Target, an acyl carrier protein from Flavobacteriaceae: MPEKNIQEIIQASFTKILGHDDFELKNETTAKDIDGWDSITHMMIINDIEEKLGIKFKLMDLMGLKNIEDLNHIISSKLG

Starting binder, a nanobody (VHH): QVQLVESGGGLVQPGGSLRLSCAASRSLSDFILYGWYRQAPGKERESVASHLDYLGTEYADSVKGRFTISRDNAKNTVYLQMNSLKPEDTAVYYCTTVDAETRKFSWGQGTQVTVSS

Computed backbone of the complex, before any changes:
Amino acid sequence: MPEKNIQEIIQASFTKILGHDDFELKNETTAKDIDGWDSITHMMIINDIEEKLGIKFKLMDLMGLKNIEDLNHIISSKLG
Amino acid sequence: QVQLVESGGGLVQPGGSLRLSCAASRSLSDFILYGWYRQAPGKERESVASHLDYLGTEYADSVKGRFTISRDNAKNTVYLQMNSLKPEDTAVYYCTTVDAETRKFSWGQGTQVTVSS
Repeated sequence: MPEKNIQEIIQASFTKILGHDDFELKNETTAKDIDGWDSITHMMIINDIEEKLGIKFKLMDLMGLKNIEDLNHIISSKLG
Repeated sequence: QVQLVESGGGLVQPGGSLRLSCAASRSLSDFILYGWYRQAPGKERESVASHLDYLGTEYADSVKGRFTISRDNAKNTVYLQMNSLKPEDTAVYYCTTVDAETRKFSWGQGTQVTVSS
């Protein structure tokens, strides 16, 4: 799956769960940069991405996830 | 399947305190996340307080310093201590958990908190 399409899916999951689109998903973007992104919505976003992409994050993947760059890397590794 | 039952809501004066309880049908060690969110009439749901195993405890800016999340493992119960309550805290408060193995969310029925003079 092209990386641009993955980014659109990630954007859609964030917008759906957070209820707004007032953010940018740059590599360095973290939870502090986006209104409404907290531990509860984090788990909702992860679950939504898993459903849309048909992948599963392991606990170790989640523990190492600090920003959008990490998220992109984990997703790419799961998709091949 | 997890059943969550919230209690402790009610009517309170501004500046008052309430303690919400959320009794779970299983051990709290089964959950990677437990927390509270709320919804006021005509508004979207918002996270209030949560504990995520590998990140720790978080609070919404609007409640930080006033609310404290805690738990009693022996009673399988999560608490939300709410101090210095304000009219804008008026909402239905819902307990939520995320199963550590399945990652499924569970929610309770909610408990009404009304802060009014």

The site centres on the target's helical residues S39, I40, H42, M43, M44 and N47, with D38 in the preceding loop and a hydrophobic patch formed by L59, L62 and M63. The nanobody meets it with all three binding loops (CDR1, CDR2 and CDR3) and part of its framework. Numbering is sequential along each chain and follows no antibody scheme.

All structures and binding outcomes here come from computation, and none is measured. Each design adds mutations to the best binder so far, called the template, and is compared with it.

Problem: Is the T96V design predicted to be a better binder than the starting nanobody?

Solution: No, it is predicted to be comparable, so the template stays. In CDR3, T96 rests against target I40. The similarly sized valine only grazes I40, while the binder's framework Y37 gains contact with it, which may offset the loss.

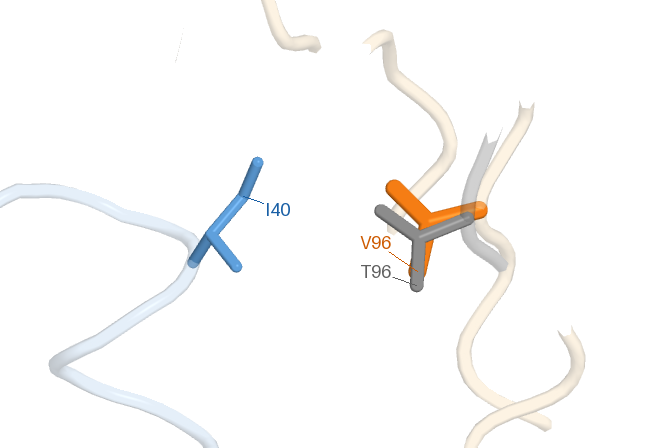
T96V beside target I40, with the old side chain gray, the new one orange and the target blue. Here and below, any dashes link polar atoms that lie close in one sampled model; the text goes by what most predictions agree on, which may be fewer bonds.

Problem: What is the expected affinity change for Y54I with E58D?

Solution: A large predicted decrease. In the template's CDR2, Y54 hydrogen-bonds to target H42 and covers the hydrophobic patch, while E58 hydrogen-bonds to the backbone and side chain of target S39. The design has no reliable bound structure. The shorter aspartate may fail to reach S39, but the effects of the two mutations cannot be separated.

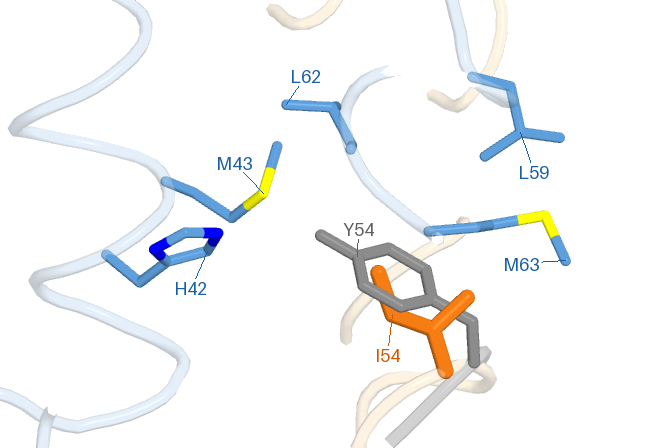
Y54I, overlaid on the template's pose, with target H42, M43, L59, L62 and M63.

Problem: Assess whether L33Y damages binding to the target.

Solution: It does; predicted binding suffers badly. L33 in CDR1 lies against target S39 and I40, and with tyrosine there the nanobody cannot be placed with confidence. The larger, rigid ring probably does not fit the space that leucine fills.

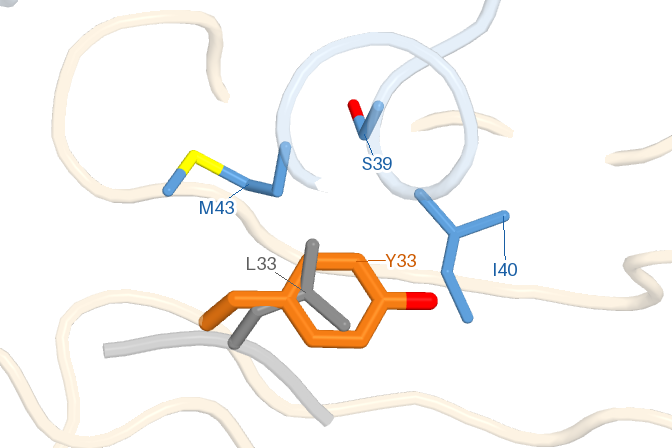
L33Y with target S39, I40 and M43.

Problem: Consider S50T with L52Q. Does the pair raise, lower or preserve binding?

Solution: It lowers predicted binding sharply, leaving the bound arrangement uncertain. In the template's CDR2, S50 touches target I40, and L52 touches target S39 and M43. Threonine's extra methyl could crowd I40, or glutamine's polar amide could suit M43 poorly.

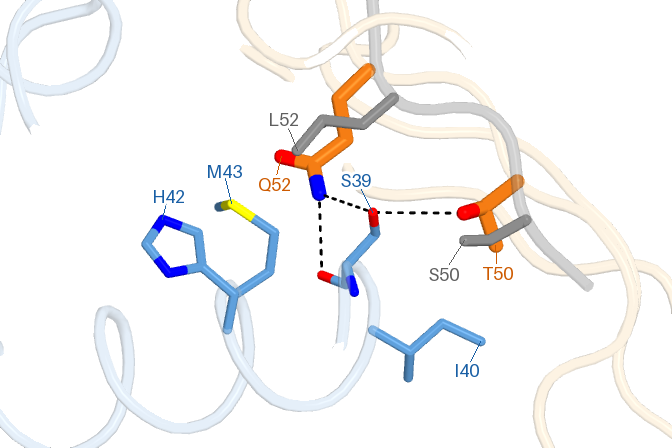
S50T and L52Q with target S39, I40, H42 and M43.

Problem: How does Y54M with R103Y look for binding?

Solution: Very poor; modelled binding deteriorates greatly. Methionine cannot reproduce the hydrogen bond from binder Y54 to target H42. R103 in CDR3 bonds to target N47 through its own backbone, which tyrosine could in principle also do. No dependable complex emerges to show which mutation is responsible.

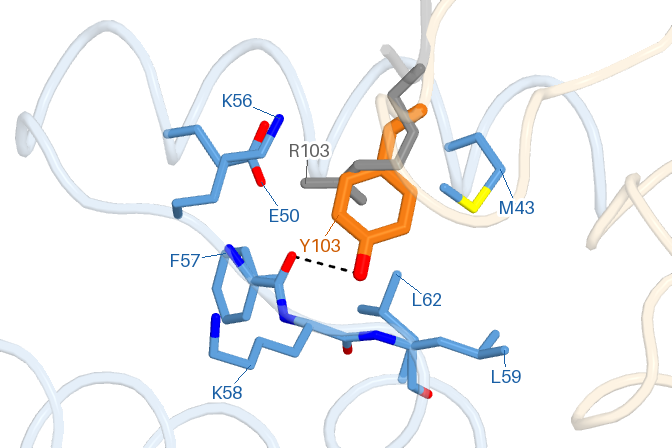
R103Y with target M43, E50, F57, L62 and their neighbours.

Problem: At your best estimate, does S50K strengthen, weaken or preserve binding?

Solution: It weakens binding greatly, by this prediction. The binder's small S50 sits against target I40, where a long, charged lysine probably finds neither room nor a polar partner. The design yields no trustworthy binding position.

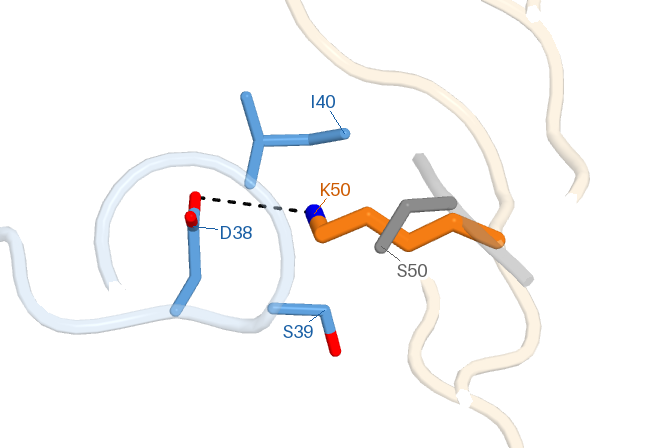
S50K with target D38, S39 and I40.

Problem: Is the L55W design predicted to be the better binder here?

Solution: Yes, it is predicted to be better, and L55W enters the template. L55 in CDR2 only brushes target S39, whereas tryptophan spreads across target A31, W37, D38, S39 and H42. Its broad ring appears to cover unused surface, outweighing the contact that binder Y54 loses with target L59.

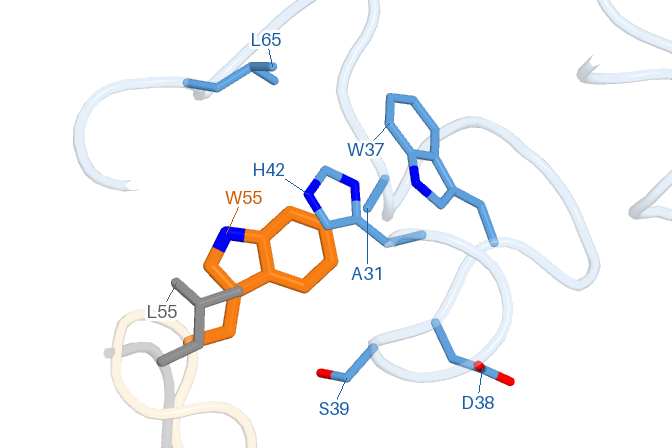
L55W with target A31, W37, D38, S39, H42 and L65.

Problem: What affinity change is expected from L33N with L52I?

Solution: A large decrease is expected, and no convincing complex forms. Asparagine puts a polar group where binder L33 meets target I40, and isoleucine moves the side-chain branch where binder L52 meets target S39 and M43. Either could spoil a close fit.

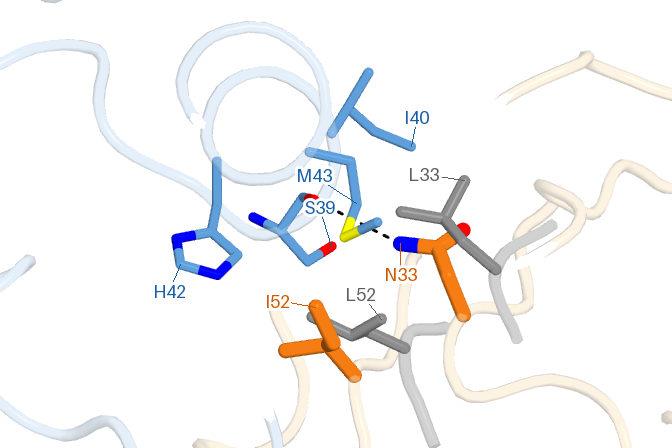
L33N and L52I with target S39, I40, H42 and M43.

Problem: Assess whether A100S damages binding.

Solution: It doesn't; predicted binding is stable, and the template is unchanged. A100 in CDR3 hardly reaches target L59, and serine makes no lasting contact, so there seems to be little to lose.

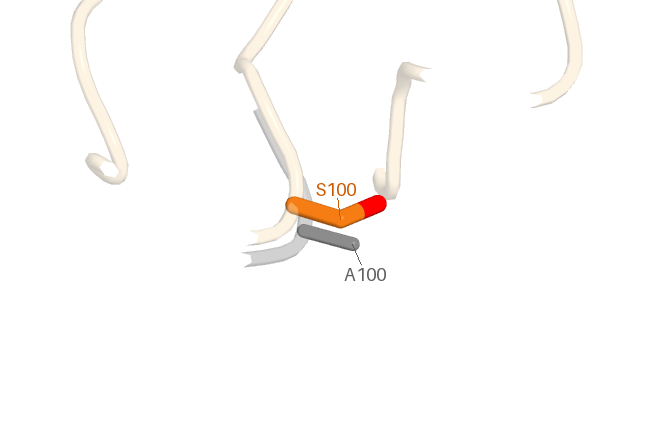
A100S, with no target residue near enough to draw.

Problem: Consider L52F. Does it raise, lower or preserve binding?

Solution: It lowers predicted binding and is not kept. Phenylalanine retains leucine's contacts with target S39 and M43 and adds H42. Binder I32 also gains target M43, and binder Y37 and F105 gain target I40. However, binder Y54 loses its hydrogen bond to H42. The new ring may displace the tyrosine hydroxyl, at a cost that the extra packing does not repay.

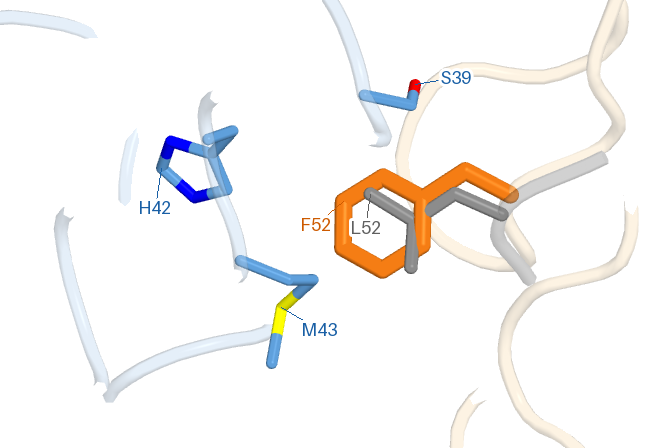
L52F with target S39, H42 and M43.

Problem: How does Y54F with R103L look for binding?

Solution: Promising: predicted binding improves, and both mutations join W55 in the template. F54 gives up target H42 but stays on L62 and M63. L103 loses arginine's salt bridge to target E50 and trades a hydrogen bond to the backbone of target F57 for packing on that residue. It keeps the contacts with target M43 and L62 and the backbone bond to N47.

Elsewhere, binder I32 gains target M43 and binder Y37 gains target I40 and M44, while binder T96 leaves I40 and binder E101 loses a backbone bond to target K56. Hydrophobic packing seems to more than replace the polar links, though neither mutation can be credited alone.

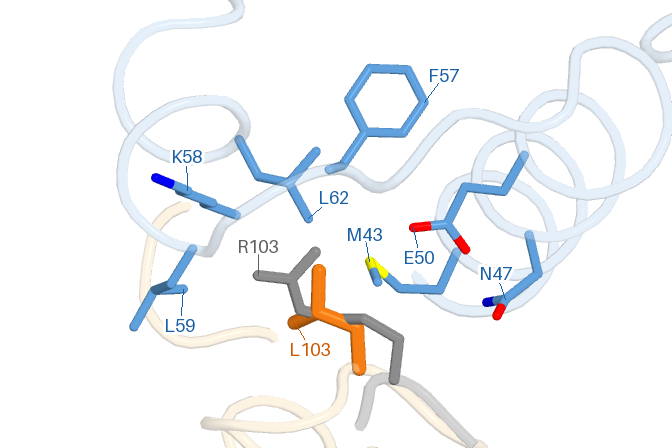
R103L with target M43, N47, E50, F57, L62 and their neighbours.

Problem: On this template, would you estimate that A100S strengthens, weakens or preserves binding?

Solution: It preserves binding, by this prediction, and alanine stays. Both side chains merely skim target L59, as befits a position at the rim of the interface.

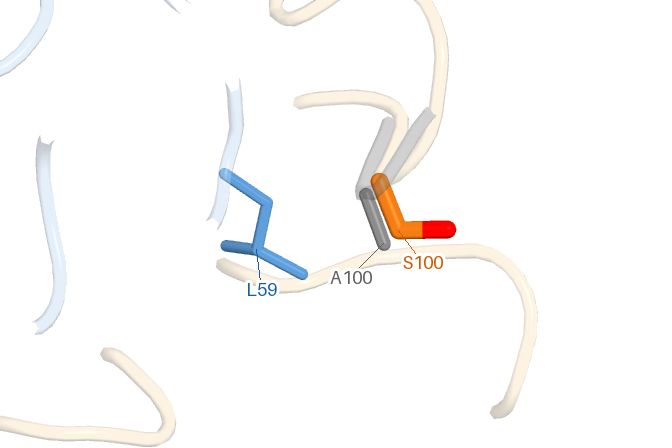
A100S beside target L59.

Problem: With F54 and L103 in place, is the L52F design predicted to be the better binder?

Solution: Yes, it is now predicted to be better, and F52 is carried forward. In this template L52 touches only target S39, while phenylalanine also reaches H42 and M43. The reversal plausibly arises because binder position 54 no longer has a hydrogen bond to H42 to lose.

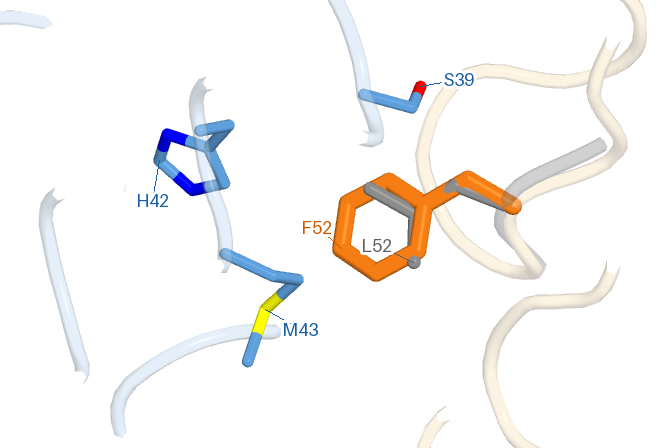
L52F among target S39, H42 and M43.

Problem: What is the expected affinity change for F54W with L103N?

Solution: None to speak of is predicted, so the template stands. W54 covers the same hydrophobic patch as F54. N103 keeps target M43 and N47 but exchanges packing on target F57, K58 and L62 for hydrogen bonds to E50 and the F57 backbone. Binder E101 regains its bond to target K56, binder F105 gains target N47, and binder I32 loses target L59. These gains and losses appear to balance.

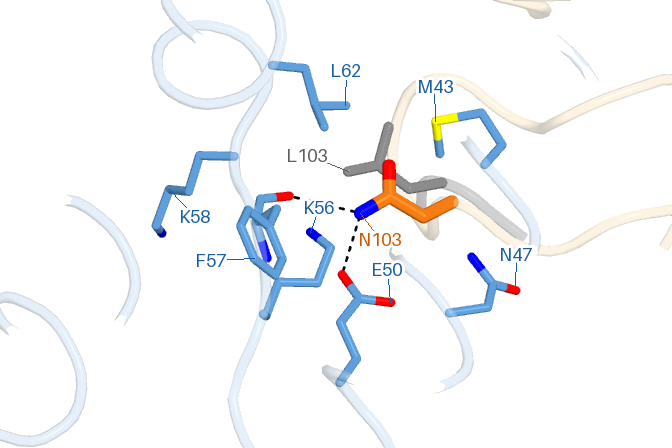
L103N with target M43, N47, E50, F57 and their neighbours.

Problem: Assess whether F54Y with W55L damages binding.

Solution: It does; computed binding suffers severely. Y54 keeps target M63 but loses L59 and L62, and L55 shrinks tryptophan's wide footprint to a glancing touch on target S39. Earlier designs suggest that both losing W55 and pairing Y54 with F52 could hurt, but their shares here are unknown.

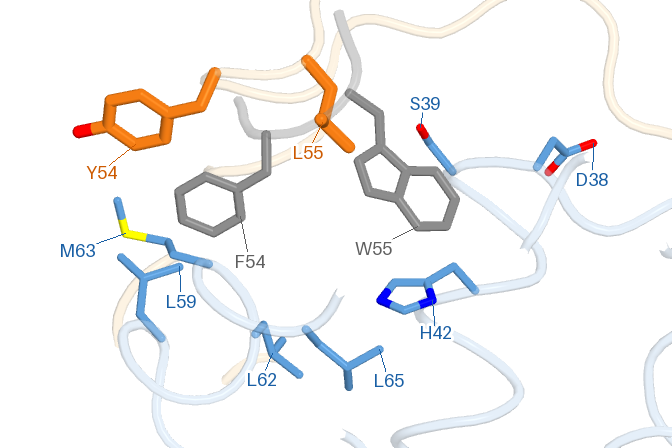
F54Y and W55L with target D38, S39, H42, L59, L62, M63 and L65.

Problem: Consider F54A. Does it raise, lower or preserve binding?

Solution: It preserves predicted binding, and the template keeps F54. Alanine loses target L59 and L62 but still touches M63, which binder D53 now also contacts. The ring therefore seems dispensable in this template.

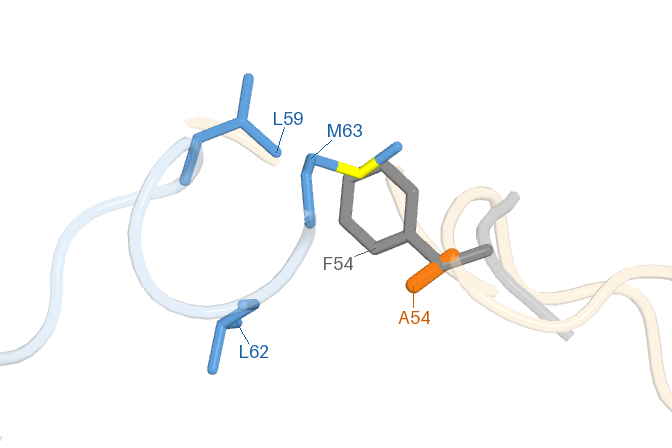
F54A with target L59, L62 and M63.

Problem: How does L103T look for binding?

Solution: Unremarkable, with predicted binding about the same, so leucine stays. Threonine gives up packing on target M43, F57, K58 and L62, but keeps the backbone bond to target N47. A new hydrogen bond to target K56 may compensate.

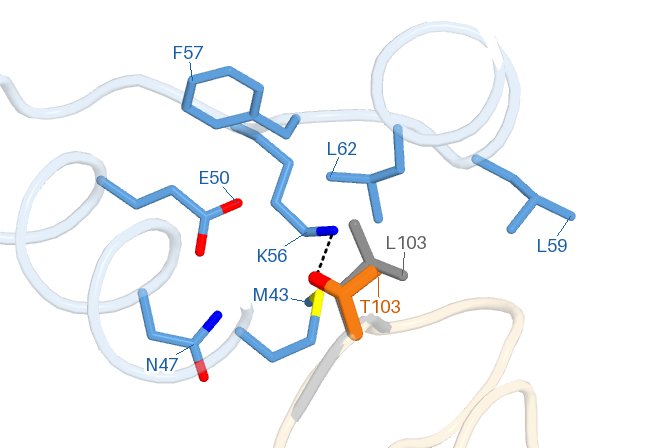
L103T with target M43, N47, K56, F57, L62 and their neighbours.

Problem: At your best estimate, does L33Q with V98I strengthen, weaken or preserve binding?

Solution: It greatly weakens predicted binding, and no reliable placement is found. Glutamine adds polarity where binder L33 meets target S39 and I40, and isoleucine adds bulk where V98 in CDR3 meets target M43. The result resembles those of the other designs that replace L33, but V98I may contribute.

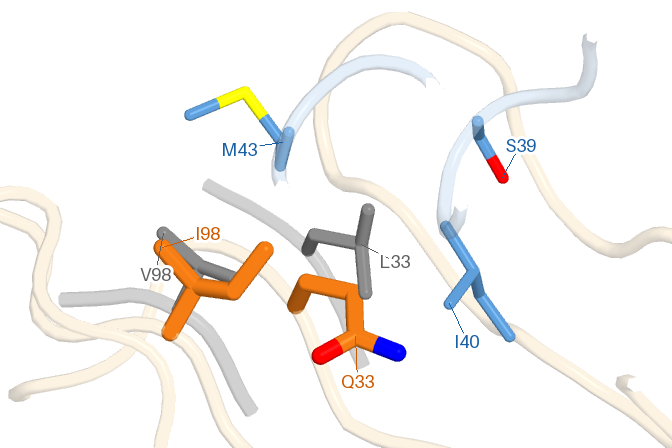
L33Q and V98I with target S39, I40 and M43.

Problem: Is the E58Q design predicted to be the better binder?

Solution: No, it is predicted to be comparable and is not adopted. Glutamine has glutamate's length and makes the same hydrogen bonds to the backbone and side chain of target S39, suggesting that the charge is unnecessary.

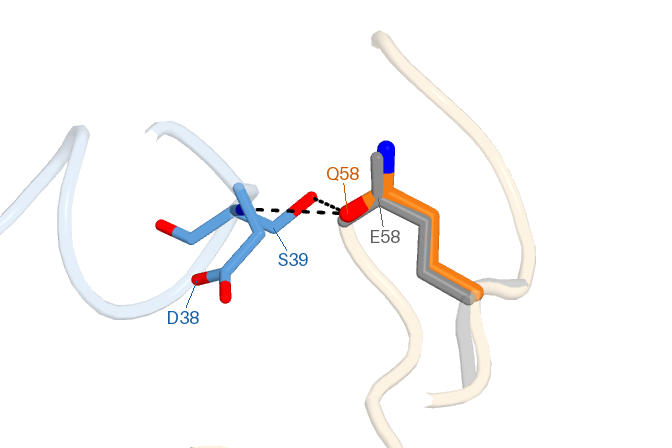
E58Q with target D38 and S39.

The best design carries L52F, Y54F, L55W and R103L. It is predicted to bind far better than the starting nanobody, and its interface is modelled with confidence.

Final binder: QVQLVESGGGLVQPGGSLRLSCAASRSLSDFILYGWYRQAPGKERESVASHFDFWGTEYADSVKGRFTISRDNAKNTVYLQMNSLKPEDTAVYYCTTVDAETLKFSWGQGTQVTVSS

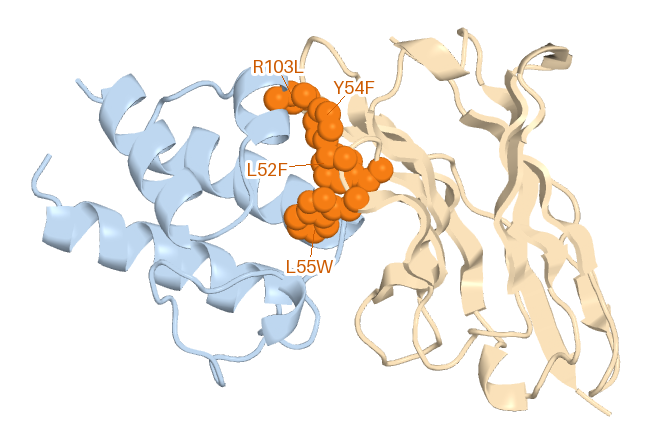
The final complex, with the target pale blue, the binder pale orange and the mutated side chains as orange spheres.

For this target, the predictions favor close, largely hydrophobic packing around S39, I40, H42, M43 and M44, supplied by binder L33, Y37, F52, V98, F105 and W107. The clearest gains come from aromatic rings in CDR2. Tryptophan at 55 extends the interface to target A31 and W37. Phenylalanine at 52 helps alongside F54 and L103 but hurts alongside Y54 and R103, so these positions are best chosen together.

Hydrogen bonds border this core, from binder S47 to target D38, from glutamate or glutamine at binder 58 to target S39, and from the backbone of binder 103 to target N47. In the final template, position 54 tolerates alanine, 103 tolerates threonine, and the pair tolerates tryptophan with asparagine. Serine at 100 and valine at 96 make little difference where tried.

The predictions favor keeping leucine at binder 33 and the small serine at binder 50. Every design that alters either fares far worse, although only L33Y and S50K are tested alone. Above all, they argue against adding bulk or charge at these two positions facing target I40.